# How a nanobody reads the helix-and-strand face of an AlkB-like dioxygenase domain

The nanobody covers a patch of the target where a helix, several short strands and their connecting loops meet. The target is the alpha-ketoglutarate-dependent dioxygenase AlkB-like domain-containing protein from Triparma, possibly one domain of it. Residues are numbered sequentially along each chain shown, so antibody numbering schemes don't apply.

Target sequence: MMKNMNDPTSNLSQPIPGLFLIADFLTPDEESALIQNLLTESSPPFKLSNFNGPNFSKRWGVHCNLRDRRVNSPQHPLPSYLIELIEPKLSTLNNPKLQNWKMNEANAISYSKSQNHHLEDHVDDRFLSKEVICNLSLLGDCRMTFTRVKDSTKGLDKGKKGDEVKVLLKRRTLQVLTGEARYNYTHGIRNEDILGDERISITMRESPLTDNKK

Starting nanobody: QVQLVESGGGSVQAGGSLRLSCAASGYTSSIRAMGWFRQAPGKEREGVAALFTSSGTTYYADSVKGRFTVSLDNAKNTVYLQMNSLKPEDTALYYCAAVVITPSGDGEYILDVYWGQGTQVTVSA

Folding the sequences together gives this model.
């Protein structure tokens, strides 16, 4: 079933409610400059991670402590090269959820198919990230696997999986997760779904600050 | 742990060609990507072309697409930049860079970047 064909936020069709895809969100030159900045910035460096991986990752902005349910002040501030590129482009999208959305946390992941990298299926925690999550695909294409979770309202459910849906994410595409796509599906990337062997992604979130936690 | 030695720079008239080479030595099996950057006087350094070593995936700045080609000789761990149809605005100091999987001091692995010293390219009108 096609979704959001008349929604000005999306310019690609796909079958998952609440998922919006904006192809060619970046120009090739904007993509190249962003990749250059990500790879050459040494503070923070990309680090090898086995959490939801393996893959190489780095983070900026507020730090979410899942064990303690706390969001801590940033160790590394969000880089201006990211904010100045992304926020003006988001403001041109006619989606009410994006108009009030302001990233305060981002993480980049570098995938190599030959190094057996992947992203395990998961749902981002409801407490540590507000509804809207934006993900930008760089360098290479992938297929992201979405699987419906039967008891999503109770947090991550490990009992049963529904049918899988693979969504093609081409380079320079912005993916916006809202509603059902955000809360009722796990998402992940299997190693074989890293098309063209190399991919970089940036996930951008609005997380609560520790001052608002009760 | 990785050393990069560039060569092939020089002076050429507009419309001409040059081929830059960058030979890598040391822990070359840990190199994930190699590429070329340039910096003209009074300007910021900019990426020109890059290649991921295992996949052969390449990317180019729009200003050089169709004129420049990056390639790799895996046996020699040498990346090349073939520059054709050169223009005066291509005049710059060209740097080789390598993205390398590097052990950190605490036993973790990171992606680090190593730079060459640069080679001058001058294109006269």
């Amino acid at each position: 079933m096609m979704k959001n064909m008349n929604d000005p936020t999306s310019n690609l069709s796909q079958p998952i409610p609440g998922l919006f895809l904006i192809a060619d969100f970046l120009t090739p030159d904007e993509e190249s400059a962003l990749i250059q900045n990500l790879l050459t910035e040494s503070s923070p460096p990309f680090k090898l991670s086995n959490f939801n991986g393996p893959n190489f990752s780095k983070r900026w902005g507020v730090h979410c402590n899942l064990r303690d349910r706390r969001v801590n002040s940033p160790q590394h501030p969000l880089p201006s090269y990211l904010i100045e590129l992304i926020e003006p482009k988001l403001s041109t999208l006619n989606n009410p959820k994006l108009q009030n959305w302001k990233m305060n946390e981002a993480n980049a992941i570098s995938y190599s198919k030959s190094q057996n990298h992947h992203l395990e299926d998961h749902v981002d925690d409801r407490f540590l990230s507000k509804e809207v999550i934006c993900n930008l695909s760089l360098l290479g294409d992938c297929r992201m696997t979405f699987t419906r979770v039967k008891d999503s309202t109770k947090g991550l459910d490990k009992g049963k999986k529904g049918d899988e849906v693979k969504v093609l994410l081409k380079r320079r595409t912005l993916q916006v997760l809202t509603g059902e796509a955000r809360y009722n599906y796990t998402h992940g990337i299997r190693n074989e779904d890293i098309l063209g062997d190399e991919r970089i992604s940036i996930t951008m979130r609005e997380s609560p600050l520790t001052d608002n936690k009760k | 742990q990785v050393q990069l030695v560039e060569s092939g720079g020089g002076s050429v008239q507009a419309g001409g060609s040059l081929r830059l080479s960058c030979a890598a030595s040391g822990y070359t099996s840990s190199i994930r990507a190699m590429g070329w950057f340039r910096q003209a006087p009074g300007k910021e350094r900019e990426g020109v072309a890059a290649l991921f070593t295992s996949s052969g995936t390449t990317y180019y700045a729009d200003s050089v697409k169709g004129r420049f080609t990056v390639s790799l000789d895996n046996a020699k761990n040498t990346v090349y930049l073939q520059m054709n149809s050169l223009k005066p605005e291509d005049t710059a100091l060209y740097y080789c860079a390598a993205v390398v999987i590097t052990p950190s001091g605490d036993g973790e692995y990171i992606l680090d970047v190593y730079w060459g010293q640069g080679t001058q390219v001058t294109v006269s009108a």

The patch has three zones. On the target's helix, Ile35, Gln36, Leu39 and Thr40 face the binder's Phe37, Tyr59, Val113 and Trp115. Along the strand, target Phe46, Lys47 and Leu48 run beside CDR3: the backbones of binder Tyr109 and Leu111 pair with those of Leu48 and Phe46, and binder Glu108 forms a salt bridge with Lys47. Around target Leu139, Ser114 and Glu198 sit CDR2 and binder Arg32.

The structures and the binding changes are all computed, not measured, and any of them could be wrong. The starting nanobody is the first "current lead", and each variant is compared with whichever design holds that place.

## The CDR2 tip and the CDR3 strand

What happens to predicted binding with Ser54Thr, Ser55Pro and Val113Phe is that it goes down. Ser54 hydrogen-bonds to target Ser114 and Glu198; Thr54 only rests against Ser114. Pro55 touches Asp197, and Phe113 adds Leu39 to Val113's contact with Thr40. Elsewhere, Tyr59 loses Ile35. Proline is rigid, so it may hold the CDR2 loop in a less suitable shape. The lead stays as it was.

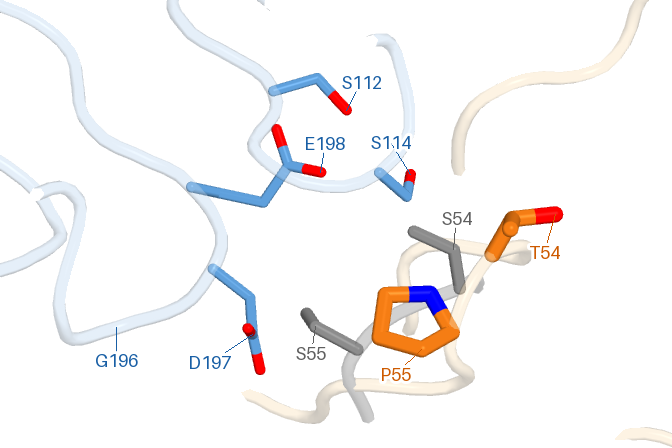
Close-up of Ser54Thr and Ser55Pro near target Ser112, Ser114, Gly196, Asp197 and Glu198, with the old side chains gray, the new ones orange and the target blue. In every panel, a dashed line is a polar contact in that particular model; the description keeps to bonds found in a majority of the models.

It is through Ile101Val, Ile110Leu and Leu111Gly that the binder is modified next, and its predicted affinity for the target falls sharply. Leu111 packs between target Phe46 and Phe56, and Gly111 has no side chain to do that. Leu110 takes over those contacts and the backbone pairing with Phe46, while Glu108 replaces Tyr109 in pairing with Leu48. Val101 still touches Phe56. The strand pairing has slipped by one residue, probably because glycine leaves the greasy site empty. The lead is unchanged.

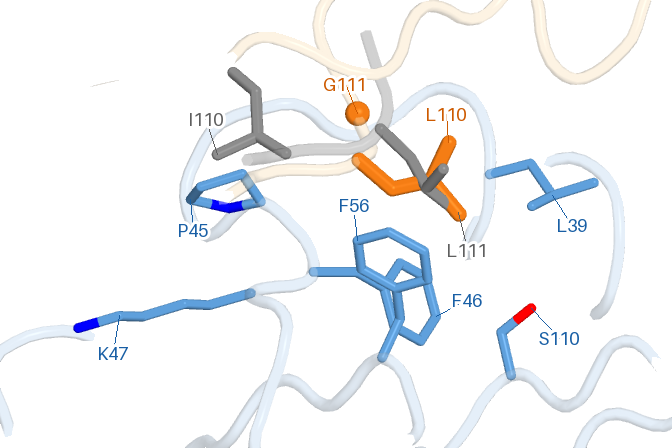
Close-up of Ile110Leu and Leu111Gly near target Leu39, Pro45, Phe46, Lys47, Phe56 and Ser110.

After Ile101Phe, Glu108Arg and Tyr109Phe, the predicted affinity for the target is much lower. In the lead, Ile101 sits on Phe56, Glu108 bridges to Lys47, and Tyr109 lies along Leu48. The model finds no dependable way to dock this variant, so its new contacts can't be read. Arg108 would place a positive charge near positive Lys47, a likely source of repulsion. None of the three is kept.

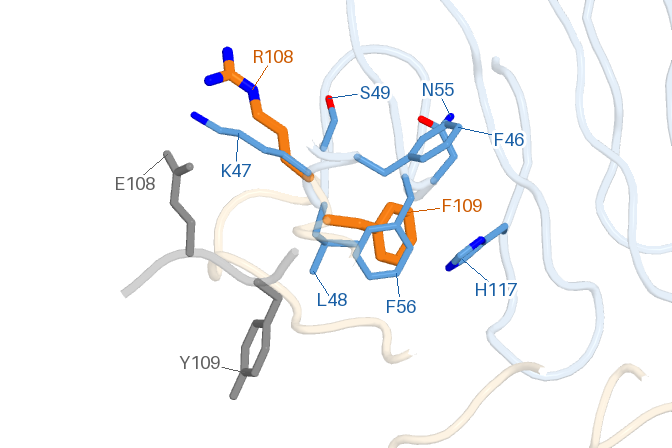
Close-up of Tyr109Phe and Glu108Arg, laid onto the earlier design's pose, near target Phe46, Lys47, Leu48, Ser49, Asn55, Phe56 and His117.

The outcome of Phe52Met plus Ser55Thr is a large predicted loss of binding to the target. Phe52 covers both Leu139 and Glu198, whereas Met52 keeps only Glu198. Thr55 gains a hydrogen bond to Asp197, but binder Arg32 loses its bond to Ser110, and Tyr59 loses Ile35. Met lacks the aromatic ring of Phe, which may be why it covers less here. The lead stands.

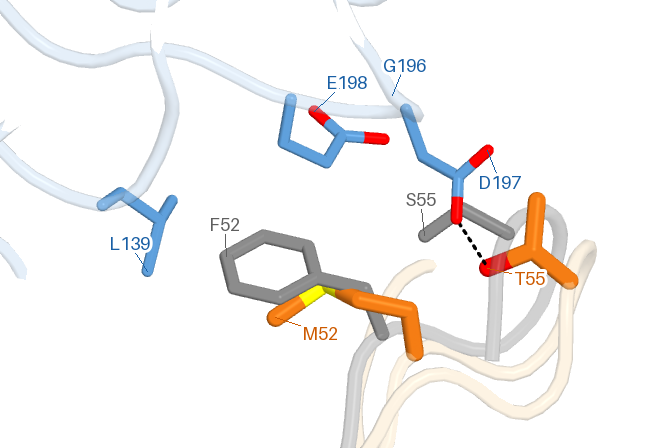
Close-up of Phe52Met and Ser55Thr near target Leu139, Gly196, Asp197 and Glu198.

## Binder position 111, between Phe46 and Phe56

The Arg32Gly, Leu111Glu variant is predicted to bind the target far worse. Arg32 hydrogen-bonds to Ser110 and to the backbone of Tyr111, and forms a salt bridge with Glu198; glycine can do none of this with a side chain. Leu111 fills the space by Phe46 and Phe56. No reliable docked structure emerges, but a negative charge at 111 probably sits poorly among those rings. The lead keeps both original residues.

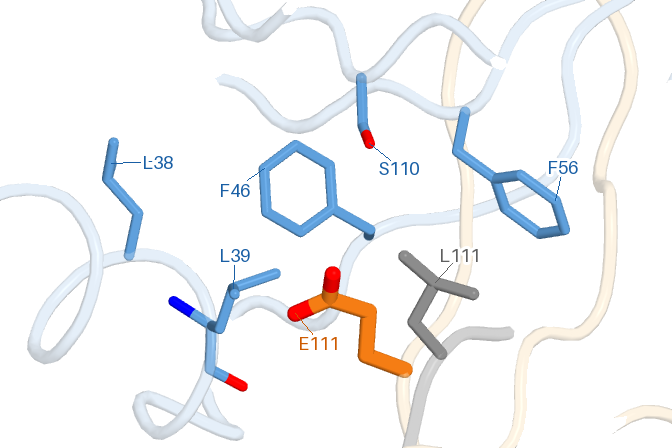
Close-up of Leu111Glu, laid onto the earlier design's pose, near target Leu38, Leu39, Phe46, Phe56 and Ser110.

What the Tyr109Gln, Leu111Arg variant does to predicted binding, relative to the current lead, is reduce it greatly. Tyr109 packs on Leu48 and Leu111 on the two phenylalanines, and both pair through their backbones. The variant's own placement is too uncertain to show what replaces those contacts. Arg111 brings charge to a greasy site, which is the likelier problem, though the pair isn't separated here. Neither mutation is carried forward.

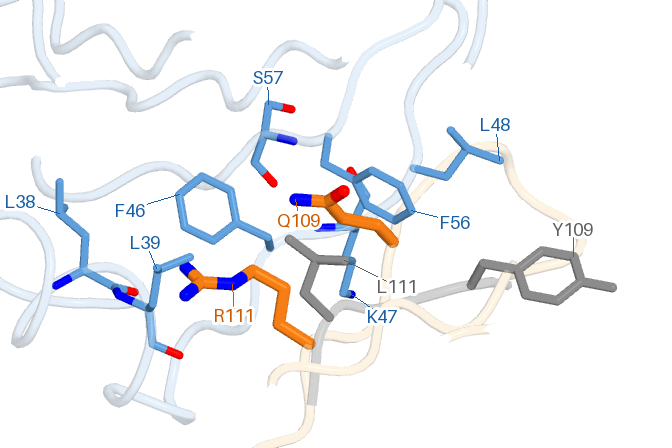
Close-up of Leu111Arg and Tyr109Gln, laid onto the earlier design's pose, near target Leu38, Leu39, Phe46, Lys47, Leu48, Phe56 and Ser57.

What happens to predicted binding with Val99Ile, Ile101Val and Leu111Gly is that it drops a long way. Val99 makes only slight contact with Leu39, and Ile101 rests on Phe56. The first two swaps exchange one greasy side chain for another; Gly111 removes one altogether, so it is the natural suspect. With no trustworthy pose for the variant, that remains an inference. The lead doesn't change.

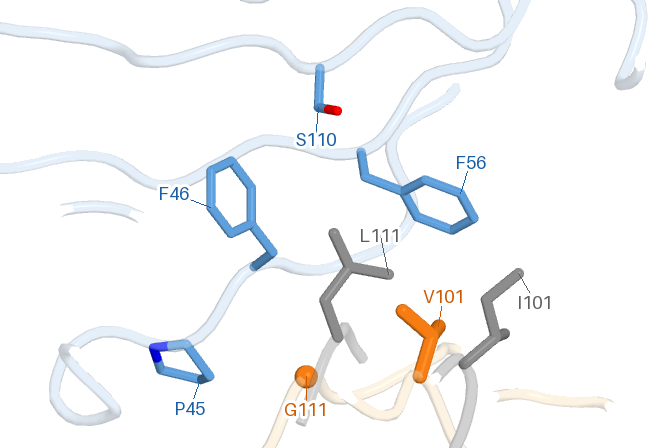
Close-up of Leu111Gly and Ile101Val near target Pro45, Phe46, Phe56 and Ser110.

It is through Ser55Asp, Thr57Lys and Leu111Gln that the binder is modified here, and its predicted affinity falls heavily. Ser55 and Thr57 start with only light contacts around Gly196 and Glu198, while Leu111 is well packed. The calculation gives no clear position for the new side chains. Gln111 is polar where the target offers Phe46 and Phe56, which may account for part of the loss. All three are dropped.

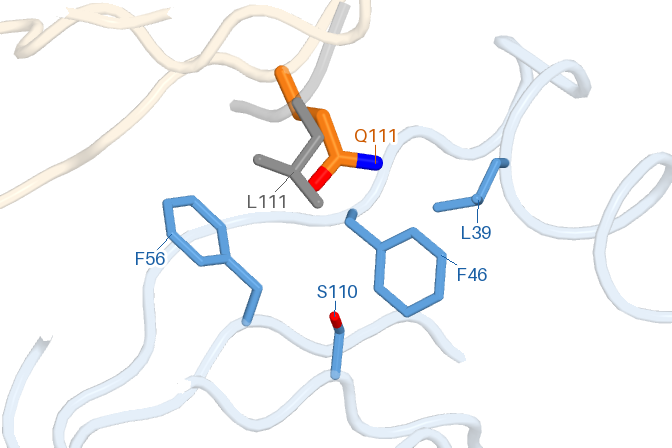
Close-up of Leu111Gln, laid onto the earlier design's pose, near target Leu39, Phe46, Phe56 and Ser110.

## From Leu139 across to Leu48

After Phe52Gly and Val99Pro, the predicted affinity is far lower. Phe52 is the binder's cover over Leu139 and Glu198, and Val99 lies close to Leu39. How the variant would dock is unresolved, but glycine has no side chain to cover Leu139, a probable cost. Pro99 may contribute too; nothing separates them. The lead retains Phe52 and Val99.

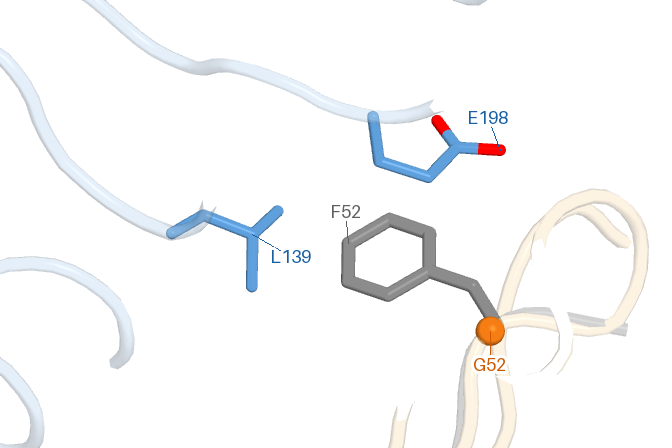
Close-up of Phe52Gly, laid onto the earlier design's pose, near target Leu139 and Glu198.

The outcome of Ser55Gln, Thr57Tyr and Leu111Ile is a large loss of predicted binding. Ile111 is as greasy as the Leu it replaces between Phe46 and Phe56, and the two CDR2 positions start with little contact. No settled pose is available, and the lead's contacts don't explain so large a drop. The lead carries on unaltered.

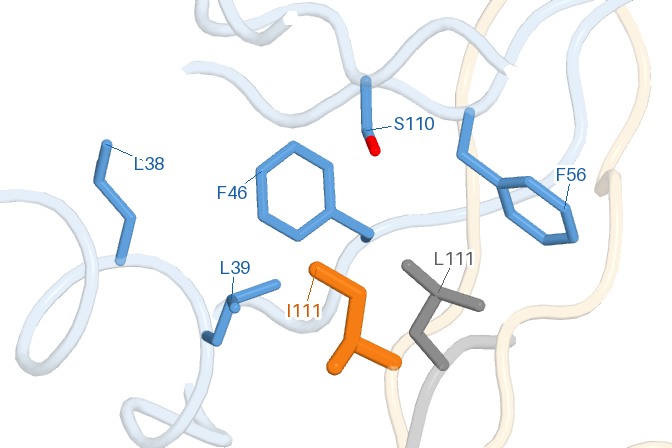
Close-up of Leu111Ile, laid onto the earlier design's pose, near target Leu38, Leu39, Phe46, Phe56 and Ser110.

The Tyr109Asn, Leu111Arg variant is predicted to bind the target much worse. Asn109 is a smaller, polar replacement for the Tyr lying on Leu48, and Arg111 again puts a positive charge beside Phe46 and Phe56. The modelled complex is too unsure to yield new contacts. The charge at 111 is a reasonable suspect, but the two mutations come as a pair. Both are set aside.

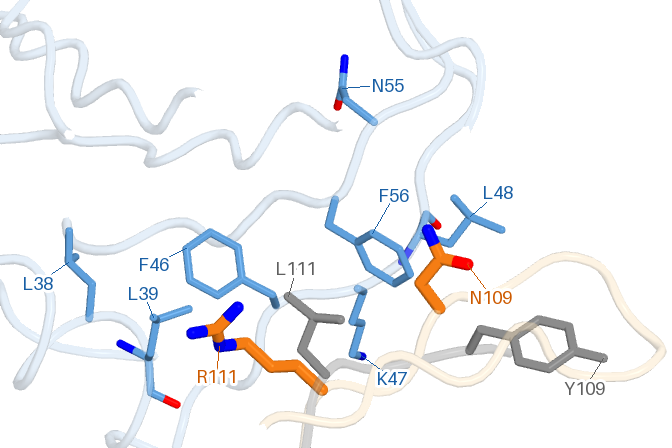
Close-up of Tyr109Asn and Leu111Arg, laid onto the earlier design's pose, near target Leu38, Leu39, Phe46, Lys47, Leu48, Asn55 and Phe56.

What the Phe52Leu, Ser55Arg, Leu111Phe variant does to predicted binding, relative to the current lead, is reduce it. Here the pose is readable. Phe111 keeps Phe46 and Phe56 and adds Leu39 and Ser110, and Arg55 forms a salt bridge with Asp197. Leu52 keeps Leu139 but gives up Glu198. That narrower cover may be part of the cost, though the gains elsewhere make the result hard to explain. The lead is still the starting nanobody.

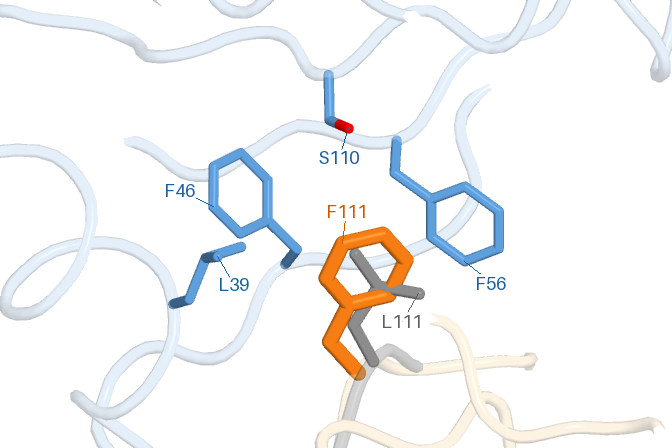
Close-up of Leu111Phe near target Leu39, Phe46, Phe56 and Ser110.

What happens to predicted binding with Phe52Leu, Tyr59Arg and Ile110Val is that it goes down steeply. Tyr59 packs on Ile35 and Leu139, and Ile110 on Pro45 and Lys47. The variant's docking can't be trusted enough to list new contacts. Arg59 would set a charge against greasy Ile35 and Leu139, a plausible handicap. None of these mutations enters the lead.

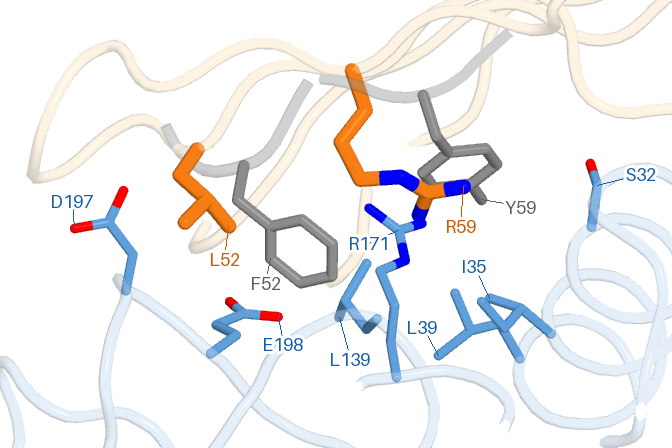
Close-up of Tyr59Arg and Phe52Leu near target Ser32, Ile35, Leu39, Leu139, Arg171, Asp197 and Glu198.

## Leu39, Leu48 and the CDR1 side

It is through Val99Ile and Tyr109Gln that the binder is modified, and its predicted affinity for the target rises. Val99 only grazes Leu39, while Ile99 packs against it. Gln109 keeps the backbone pairing and the contact with Leu48, and also reaches Phe56. The larger Ile probably fills space that Val leaves, but the gain belongs to the pair. Both mutations are carried forward in a new current lead.

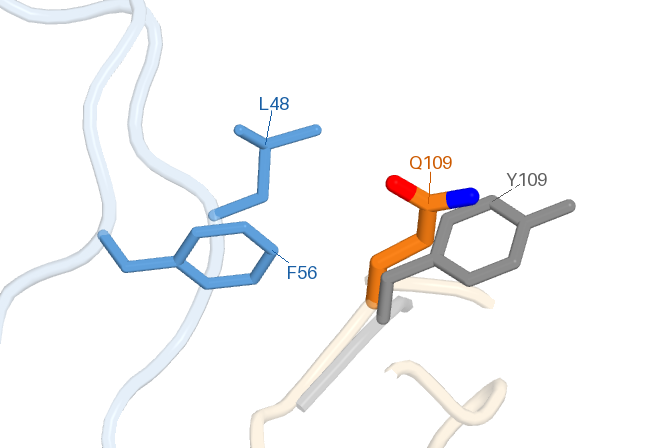
Close-up of Tyr109Gln near target Leu48 and Phe56.

After Arg32His, Asp106Ser and Leu111Phe, the predicted affinity is higher. His32 exchanges Arg32's links to Ser110, Tyr111 and Glu198 for one hydrogen bond to Gln115, and Ser106 gives up a salt bridge with Lys47. Phe111 retains its backbone pairing with Phe46 and spreads over Leu39, Phe46, Phe56 and Ser110. That broader greasy contact may outweigh the lost polar ones, although the three aren't tested separately. All three join the lead.

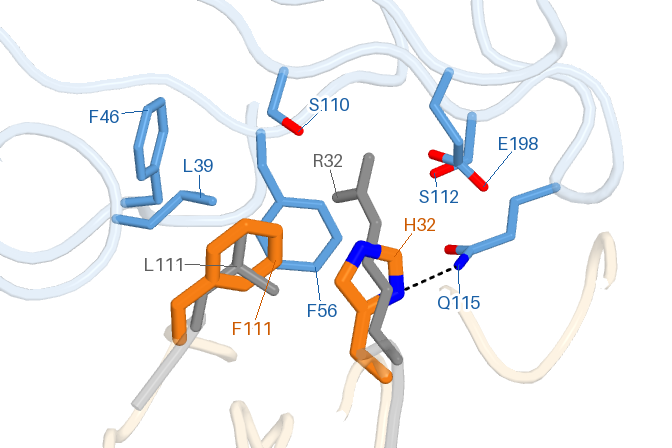
Close-up of Leu111Phe and Arg32His near target Leu39, Phe46, Phe56, Ser110, Ser112, Gln115 and Glu198.

## The Ser114–Gln115 loop and CDR2

The outcome of Thr53Val, Ser54Arg and Ile101Val is no real change in predicted binding. Ser54's hydrogen bond to Ser114 gives way to Arg54 packing on Gln115, and His32 loses its own bond to Gln115. Val101 still rests on Phe56, and position 53 touches nothing steadily before or after. These small exchanges may simply cancel. The lead isn't replaced.

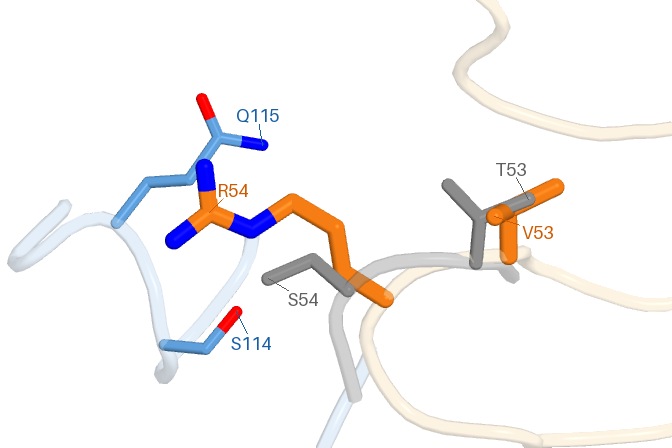
Close-up of Ser54Arg and Thr53Val near target Ser114 and Gln115.

The Ala33Val, Ser54Arg, Asp112Thr variant is predicted to bind the target better. Positions 33 and 112 have no steady target contact in either version, and Arg54 lies only loosely by Ser114 and Gln115. His32 again loses Gln115, while Ser55 gains contact with Glu198 and Glu108 with Lys47. The direct contacts of the mutated residues don't explain the gain. All three mutations go into the new lead.

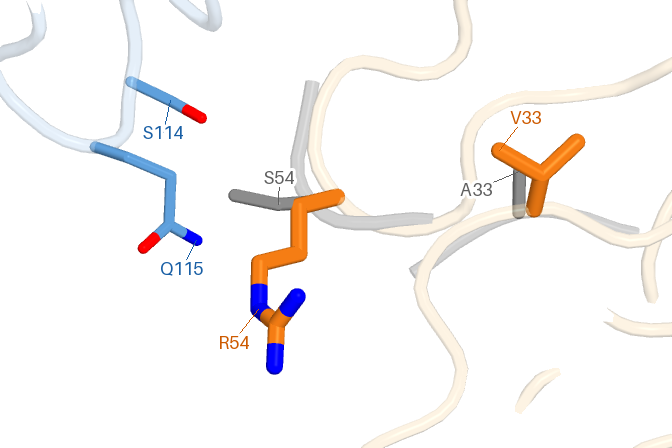
Close-up of Ser54Arg and Ala33Val near target Ser114 and Gln115.

What the Phe52Leu, Thr57Ser, Ile99Phe variant does to predicted binding, relative to the current lead, is reduce it severely. Phe52 covers Leu139 and Glu198, Thr57 touches Glu198, and Ile99 packs on Leu39. The model no longer places the binder convincingly. Losing the aromatic ring at 52 may matter, but the other two changes can't be cleared. The lead keeps Phe52, Thr57 and Ile99.

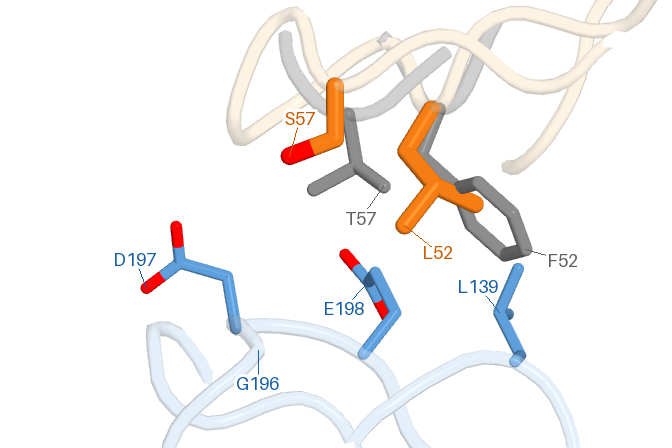
Close-up of Phe52Leu and Thr57Ser, laid onto the earlier design's pose, near target Leu139, Gly196, Asp197 and Glu198.

The best design overall is therefore the one carrying Arg32His, Ala33Val, Ser54Arg, Val99Ile, Asp106Ser, Tyr109Gln, Leu111Phe and Asp112Thr. Its predicted binding is far better than the starting nanobody's.

Final nanobody: QVQLVESGGGSVQAGGSLRLSCAASGYTSSIHVMGWFRQAPGKEREGVAALFTRSGTTYYADSVKGRFTVSLDNAKNTVYLQMNSLKPEDTALYYCAAIVITPSGSGEQIFTVYWGQGTQVTVSA

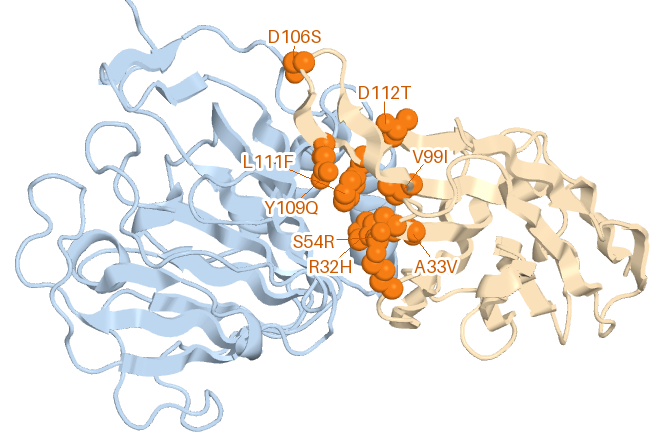
The whole final complex, with the target pale blue, the binder pale orange and the side chains that differ from the start as orange spheres.

## What this target wants from a binder

The predictions favor a greasy CDR3 laid along the target's strand. Binder position 111 is central. It faces Phe46 and Phe56, and Phe is the only replacement there that appears in an improved variant, though it also appears in a weaker one. Gly, Glu, Arg, Gln and Ile all occur in much weaker variants, always with other mutations. Ile99 suits Leu39, Ile or Val at 101 can rest on Phe56, and Gln109 works beside Leu48 while the backbone pairing holds. Glu108 is worth keeping opposite Lys47, and Arg there is best avoided.

In CDR2, the predictions favor Phe52 over Leu139 and Glu198: Met, Leu and Gly appear only in weaker variants. Tyr59 also looks worth keeping, since in the final model it packs on Ser32, Ile35 and Leu139 and hydrogen-bonds to Ser32. Ser55 and Thr57 have no successful replacement so far, but none was tried alone. Position 54 tolerates Arg.

Polar links at the edge seem more negotiable. His32 and Ser106 both arrive in an improved variant despite lost salt bridges. One weak spot remains untested: binder Asp62 sits close to target Asp29, and two negative charges there are unlikely to help.